# Fitting a nanobody to the helical face of an Hpt domain

This site on an Hpt domain-containing protein from Ferruginibacter sp. posed a mixed chemical problem. A binder had to cover exposed phenylalanine, isoleucine and methionine side chains while accommodating the charged residues around them, most of which are acidic.

Target sequence: MIIMEQRLFDLSLLEQIDDKGFIAEILVIYLQDTHRELEQMKRASDTGDTGTIYKTAHKLKGSTGMLQANKLCAILNQIEKIAKDGSETCQLHKLVLTALNEFAQLKTALELHLQKMLTAAPAI

Starting nanobody: EVQLVESGGGQVETGGSLRLSCQASGSPLKYYDMAWFRQRPGKEREFVATIRRDNGKTTYGSSVKGRFTISRDNAKSTVYLQMNSLKPEDTAVYYCYAVSRGSFSWGQGTQVTVSS

This is the structural model for those sequences.
Amino acid sequence: MIIMEQRLFDLSLLEQIDDKGFIAEILVIYLQDTHRELEQMKRASDTGDTGTIYKTAHKLKGSTGMLQANKLCAILNQIEKIAKDGSETCQLHKLVLTALNEFAQLKTALELHLQKMLTAAPAI
Amino acid sequence: EVQLVESGGGQVETGGSLRLSCQASGSPLKYYDMAWFRQRPGKEREFVATIRRDNGKTTYGSSVKGRFTISRDNAKSTVYLQMNSLKPEDTAVYYCYAVSRGSFSWGQGTQVTVSS
Repeated sequence: MIIMEQRLFDLSLLEQIDDKGFIAEILVIYLQDTHRELEQMKRASDTGDTGTIYKTAHKLKGSTGMLQANKLCAILNQIEKIAKDGSETCQLHKLVLTALNEFAQLKTALELHLQKMLTAAPAI
Repeated sequence: EVQLVESGGGQVETGGSLRLSCQASGSPLKYYDMAWFRQRPGKEREFVATIRRDNGKTTYGSSVKGRFTISRDNAKSTVYLQMNSLKPEDTAVYYCYAVSRGSFSWGQGTQVTVSS
């Protein structure tokens, strides 16, 4: 395949499943869950709740890693690391906003891929 | 949140068999589509098998089709992977994966080693 600039994601793991309906369900769930969890993380950063930030970042790293979305994974890793220390909170808010922005780009790219995947699949 | 723990890994000779188990807790298994993935030494993770929650449809990776069988027992909250005719290239850490509406989970993995 021709790889455009820096890949926002890589679905090679999921695409081995040979069940496009299942893959589509996984991606839809990922998009809904990640948006909700990032918004929760933003609220936690407003109140200094580093415990919630840590747990949420840890969870999202795992799910985002399944898509090999390396830019968002890197941001989540930074958030997780800083939140685990519990030492500095002012940088956490900026990083969470950066994660939301990166996720918006990832979301757009994944939704386009979902569209192509579902329209290219054999009709059933 | 569902939590997944794999077991049943170990060392076995070429041509042998193993049965992996994936125990689910924290949420009823019946709500989840389930899968097995594996990671061979020095390789990226690869798909092994799936079983859907609604119709029980199974799919398999091409390297294991005909040799491995995925099954589920919702009453015991367990998913199984029966691995027959094992080959050295089946040596890997095997991971269980669950997905439902609004959430998903990975297990920590269990090591399978197939000696020649």

Every structure and effect described here was computed by modelling the complex, and none was measured. Numbering is sequential along each chain and follows no antibody scheme. All mutations were in the nanobody, each design being built on the best so far, called the template.

Initially, the nanobody's CDR2 faced target Asp19, Phe22 and Glu25, CDR3 lay across target Ile26 and Ile29, and the framework touched target Leu13, Ile17 and Met66.

## Arg52Tyr/Val99Leu

Arg52 in CDR2 formed salt bridges with target Asp19 and Glu25 and leaned on Phe22, while Val99 in CDR3 touched target Phe22 and Ile26. The variant's predicted grip loosened sharply. No reliable pose emerged, so lost charge pairing could not be distinguished from crowding at position 99.

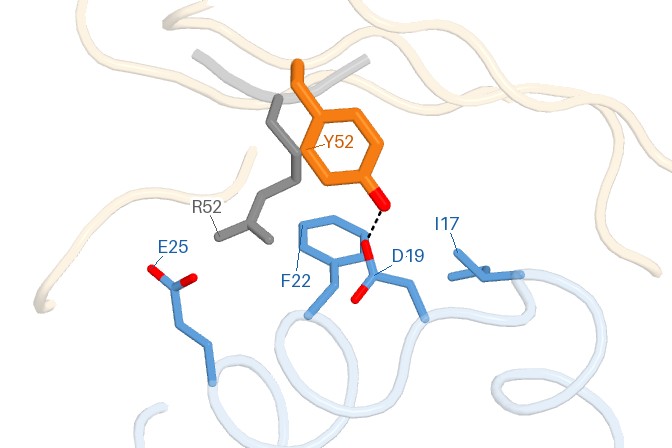
Arg52Tyr near target Ile17, Asp19, Phe22 and Glu25, with the old side chain gray, the new one orange and target residues blue. Here and below, any dashes link polar atoms that lie close in one sampled model; the text counts only contacts that most of the models share.

## Arg52Phe/Arg101Tyr

Aromatic rings replaced the salt-bridging Arg52 and CDR3's Arg101, which only grazed target Ile29. Relative to the template, modelled binding deteriorated greatly. The nanobody could not be placed with confidence, leaving the cause open.

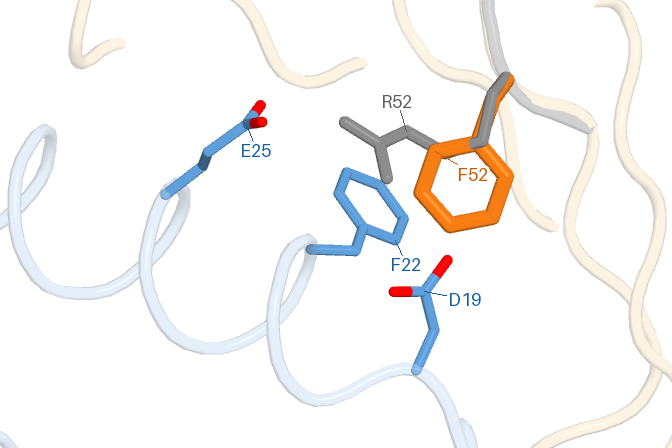
Arg52Phe laid onto the template's pose, beside target Asp19, Phe22 and Glu25.

## Arg52Ile/Val99Trp

Arg52 gave up its charge, and Val99, against target Phe22 and Ile26, became tryptophan. Predicted affinity fell far below the template's. There was no dependable pose, though an indole may simply be too large for the valine's place.

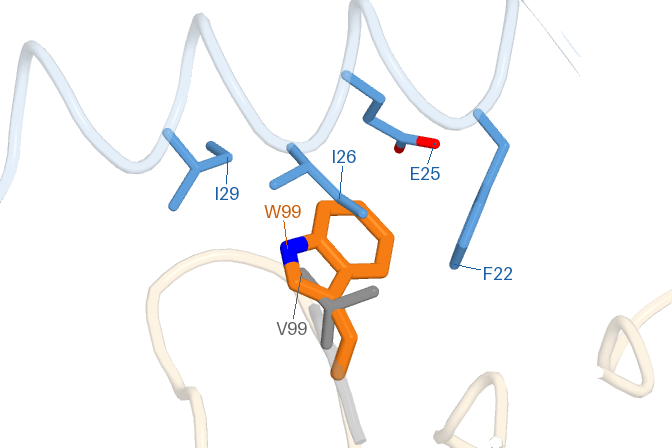
Val99Trp among target Phe22, Glu25, Ile26 and Ile29.

## Val99Asp/Phe104Tyr

Val99 became acidic, and CDR3's Phe104, resting on target Ile29, Tyr30 and Ser63, gained a hydroxyl. Computed binding was much weaker, and the pose was uncertain. Burying a carboxylate against target Phe22 and Ile26 would plausibly be costly, but the tyrosine may also have contributed.

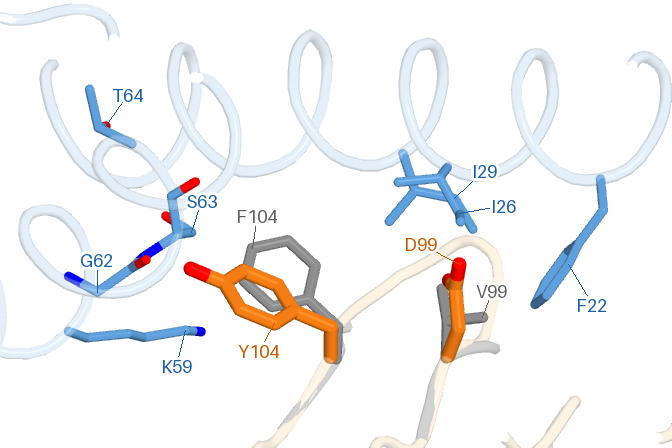
Val99Asp/Phe104Tyr laid onto the template's pose, with target Phe22, Ile26, Ile29, Lys59 and Ser63.

## Arg52Leu/Gly102Ser

Leucine replaced Arg52 beside the target's acids, and serine replaced CDR3's Gly102, whose backbone hydrogen-bonded to target Arg36. The predicted grip tightened, and this design became the template.

Leu52 still lay on target Phe22, and Ser102 kept the backbone bond. Framework Glu44 now reached target Gly65, and Trp106 hydrogen-bonded to target Ser63, while some packing on target Gln16 and Ile17 disappeared. The Arg52 salt bridges were evidently dispensable here, although neither mutation alone can be credited.

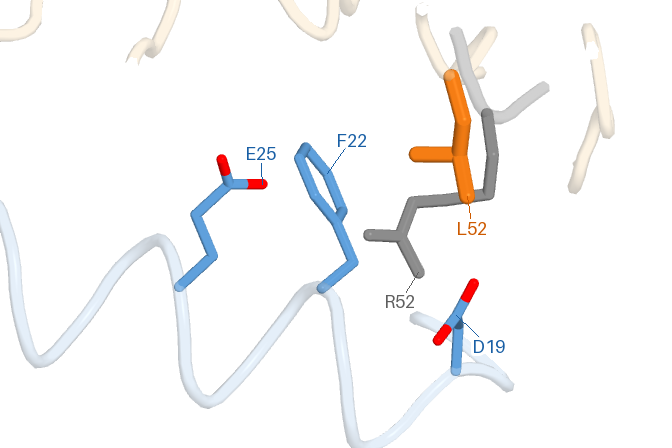
Arg52Leu beside target Asp19, Phe22 and Glu25.

## Arg101Gly/Phe104Asp

Arg101 brushed target Ile29 and Gln32, whereas Phe104 now contacted target Ile29, Tyr30, Asp33, Lys59 and Ser63. Modelled binding deteriorated severely.

Gly101 made a backbone hydrogen bond to target Glu25, and Asp104 stayed on target Ile29 but approached the like-charged Asp33. The nanobody's Arg53 and Lys57 lost their salt bridges to target Glu25 and Asp19. Those losses and the reduced packing may have outweighed the new bond.

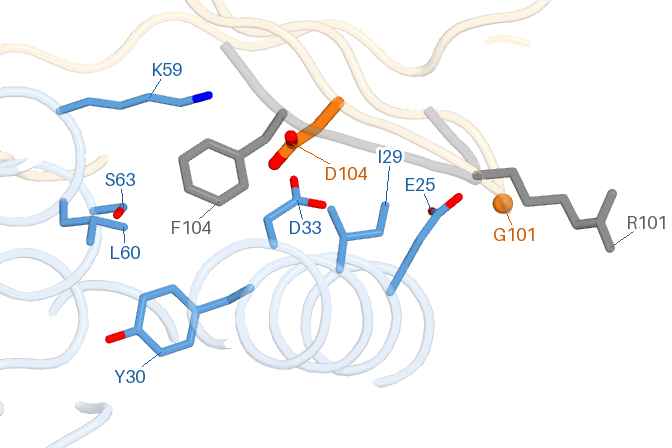
Arg101Gly/Phe104Asp with target Glu25, Ile29, Tyr30, Asp33, Lys59 and Ser63.

## Lys57Arg/Ser100Gly

Lys57 in CDR2 paired with target Asp19, and Ser100 in CDR3 skimmed target Glu25 and Ile29. Predicted affinity decreased.

Both replacements kept those contacts. The framework regained contacts with target Leu13 and Gln16, while others to target Phe22, Lys59 and Gly65 were lost, an exchange that does not clearly explain the decline.

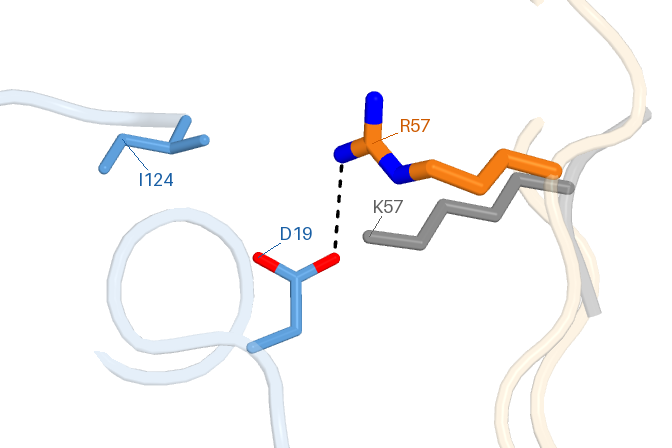
Lys57Arg with target Asp19 and Ile124.

## Asp33Tyr/Ser100Asp

The nanobody's Asp33, in CDR1, lay on target Phe22 near the like-charged Glu25, and changed together with the lightly engaged Ser100. Against the template, binding was predicted to be far weaker. No convincing pose was found; the tyrosine may have crowded target Phe22, or Asp100 may have repelled target Glu25.

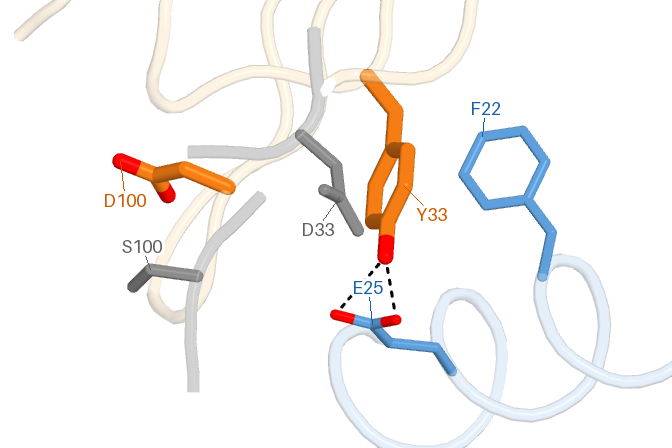
Nanobody Asp33Tyr/Ser100Asp beside target Phe22 and Glu25.

## Ser100His/Phe104Asp

Histidine replaced Ser100 near target Glu25 and Ile29, and aspartate replaced the broadly packed Phe104. The modelled grip loosened drastically. Without a trustworthy pose, neither the added bulk nor the added charge could be singled out.

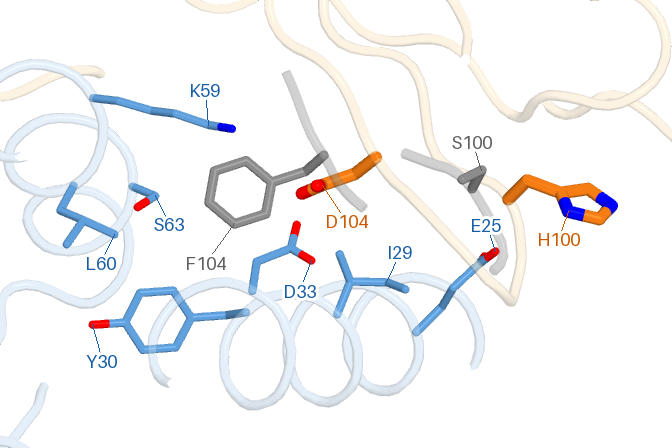
Ser100His/Phe104Asp with target Glu25, Ile29, Tyr30, Asp33, Lys59 and Ser63.

## Thr50Leu/Ser103Phe

Thr50 in CDR2 sat against target Phe22, and Ser103 in CDR3 lightly touched target Ile29, Asp33 and Arg36. Predicted binding deteriorated greatly, with no settled pose. Both mutations added bulk, perhaps more than these positions could hold.

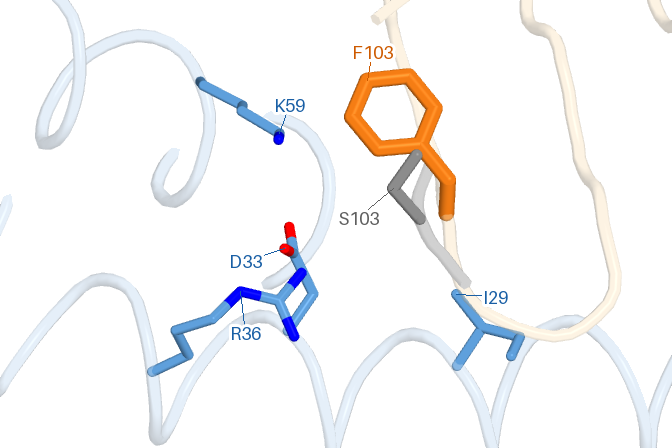
Ser103Phe laid onto the template's pose, near target Ile29, Asp33, Arg36 and Lys59.

## Thr50Arg/Leu52Met

Thr50 and Leu52 both rested on target Phe22. Computed affinity dropped steeply. The complex was too uncertain to interpret, but a long, charged arginine might fit poorly where threonine had met the ring.

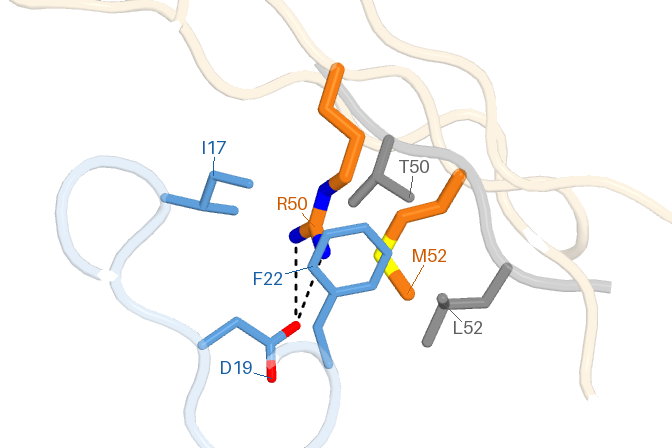
Thr50Arg/Leu52Met beside target Ile17, Asp19 and Phe22.

## Thr50Tyr/Arg101Phe

Aromatics replaced Thr50, on target Phe22, and Arg101, at the edge of target Ile29 and Gln32. Expected binding was much weaker, again without a reliable pose. Every larger residue tried at position 50 had fared badly, suggesting limited room, although each came with a second mutation.

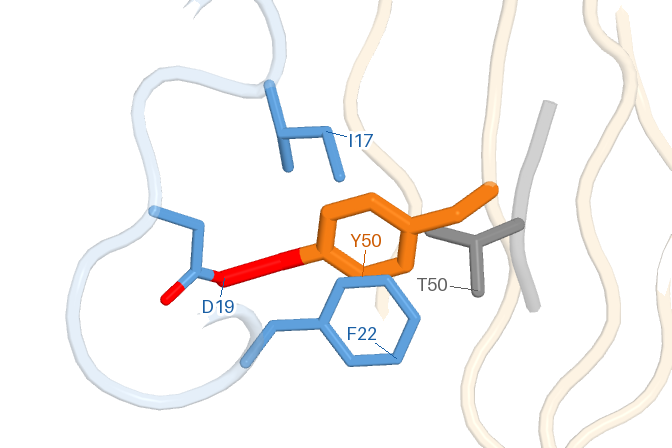
Thr50Tyr beside target Ile17, Asp19 and Phe22.

## Ser100Gly/Phe104Asp

Ser100, skimming target Glu25 and Ile29, became glycine, while Phe104 gave up the ring lying between target Ile29 and Ser63. The predicted grip tightened, making this the new template.

The contacts offered little explanation. Gly100 remained marginal, and Asp104 lost the ring's packing and sat near target Asp33. The framework gained contacts with target Leu13 and Gln16 and shed others at Ser63, Gly65 and Met66. Each mutation had appeared in poorer designs with other partners, so glycine's flexibility may have let the loop accommodate the aspartate.

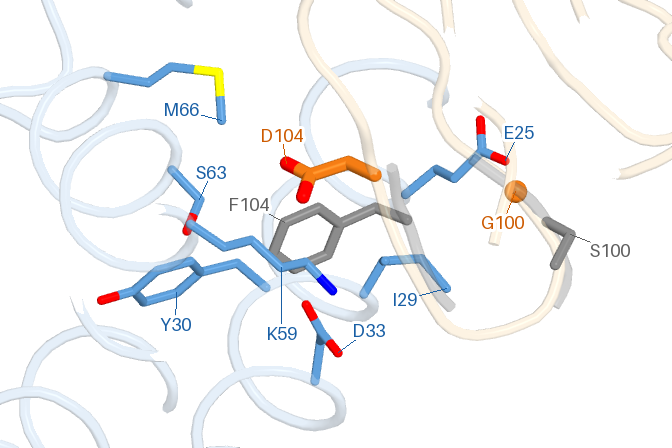
Ser100Gly/Phe104Asp with target Glu25, Ile29, Tyr30, Asp33, Lys59, Ser63 and Met66.

## Leu52Val/Arg101Glu

Leu52 touched target Phe22, and Arg101 just reached target Ile29. Modelled binding was essentially unchanged, and the template was kept.

Val52 and Glu101 preserved those contacts, although the nanobody's Thr59 left target Asp18. A smaller aliphatic residue apparently sufficed at 52, and the charge at 101 seemed to matter little.

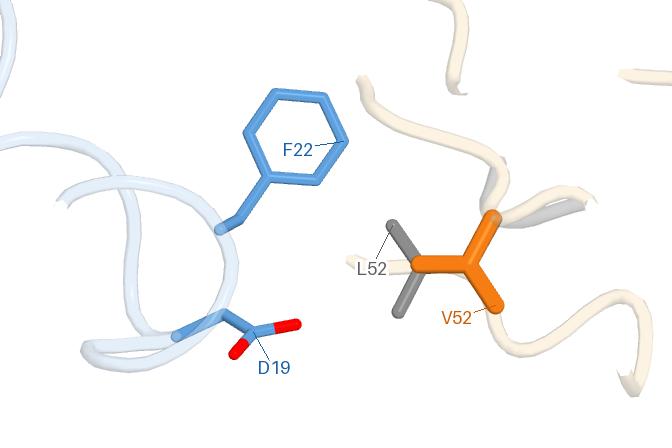
Leu52Val beside target Asp19 and Phe22.

## Tyr31Arg/Asp104Phe

Tyr31 in CDR1, which had no persistent target contact, became arginine, and Asp104, near target Asp33, reverted to phenylalanine. Predicted affinity decreased sharply.

Phe104 again covered target Ile29, Tyr30 and Ser63, and framework Phe37 regained target Met66, while Arg31 stayed unengaged. These added contacts do not explain the loss. The Gly100 loop may have preferred aspartate, or Arg31 may have acted indirectly.

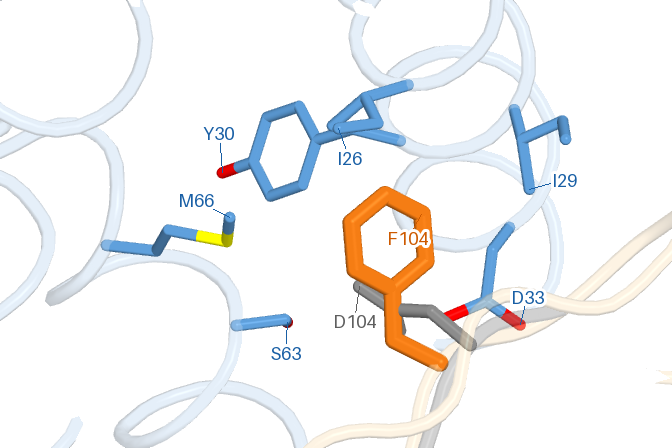
Asp104Phe among target Ile26, Ile29, Tyr30, Asp33, Ser63 and Met66.

## Arg101Gly/Ser102Gly

Arg101 grazed target Ile29, and Ser102 held target Arg36 through its backbone. Predicted binding was stronger than the template's, and both mutations were kept.

Gly101 made no lasting contact, Gly102 retained the backbone bond, and Val99 lost contact with target Glu25. Asp104 gained a salt bridge to target Lys59. Consecutive glycines may have let CDR3 turn the carboxylate toward that lysine, which Arg101Gly had not achieved alongside Ser100 and Ser102.

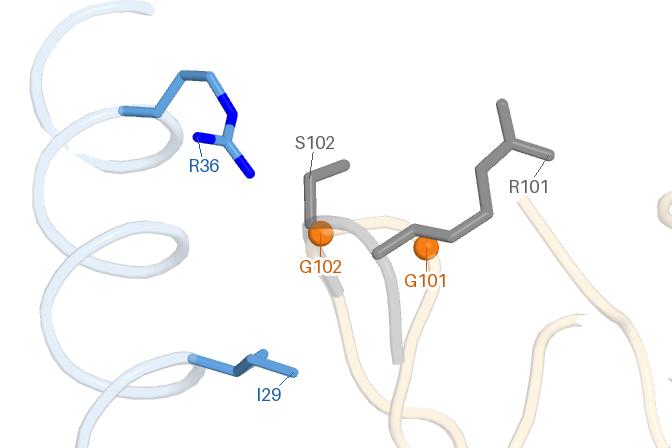
Arg101Gly/Ser102Gly near target Ile29 and Arg36.

## Arg52Leu/Ser100Gly/Arg101Gly/Phe104Asp

This last design was the best overall, with position 102 back at its original glycine. Its interface was confidently modelled, and its predicted binding was far better than the starting nanobody's.

Final sequence: EVQLVESGGGQVETGGSLRLSCQASGSPLKYYDMAWFRQRPGKEREFVATILRDNGKTTYGSSVKGRFTISRDNAKSTVYLQMNSLKPEDTAVYYCYAVGGGSDSWGQGTQVTVSS

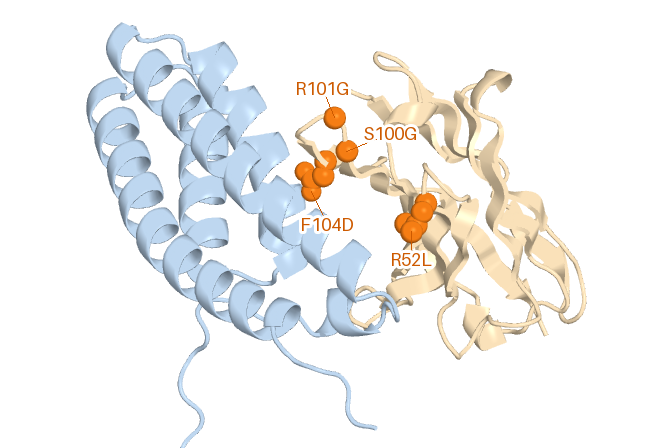
The final complex, with the target pale blue, the nanobody pale orange and side chains that differ from the start as orange spheres.

## What this target wants from a binder

The predictions favor compact side chains around target Phe22: threonine at nanobody position 50, leucine or valine at 52, and valine at 99, which also covers target Ile26 and Ile29. Nanobody aromatics extend that surface, with Phe37 and Phe47 over target Leu13, Gln16 and Ile17, and Tyr97 and Trp106 on target Met66.

At the rim, the favored arrangement pairs nanobody Arg53, Lys57 and Asp104 with target Glu25, Asp19 and Lys59, respectively. A glycine-rich CDR3 keeps a backbone bond from position 102 to target Arg36. Aspartate at 104 was favored only together with Gly100, so the two are best carried as a pair.

The predictions argue against enlarging positions 50 or 99, or putting charge at either, and more tentatively against aromatics at nanobody positions 33 and 103. Because mutations always came in pairs, these preferences remain inferences.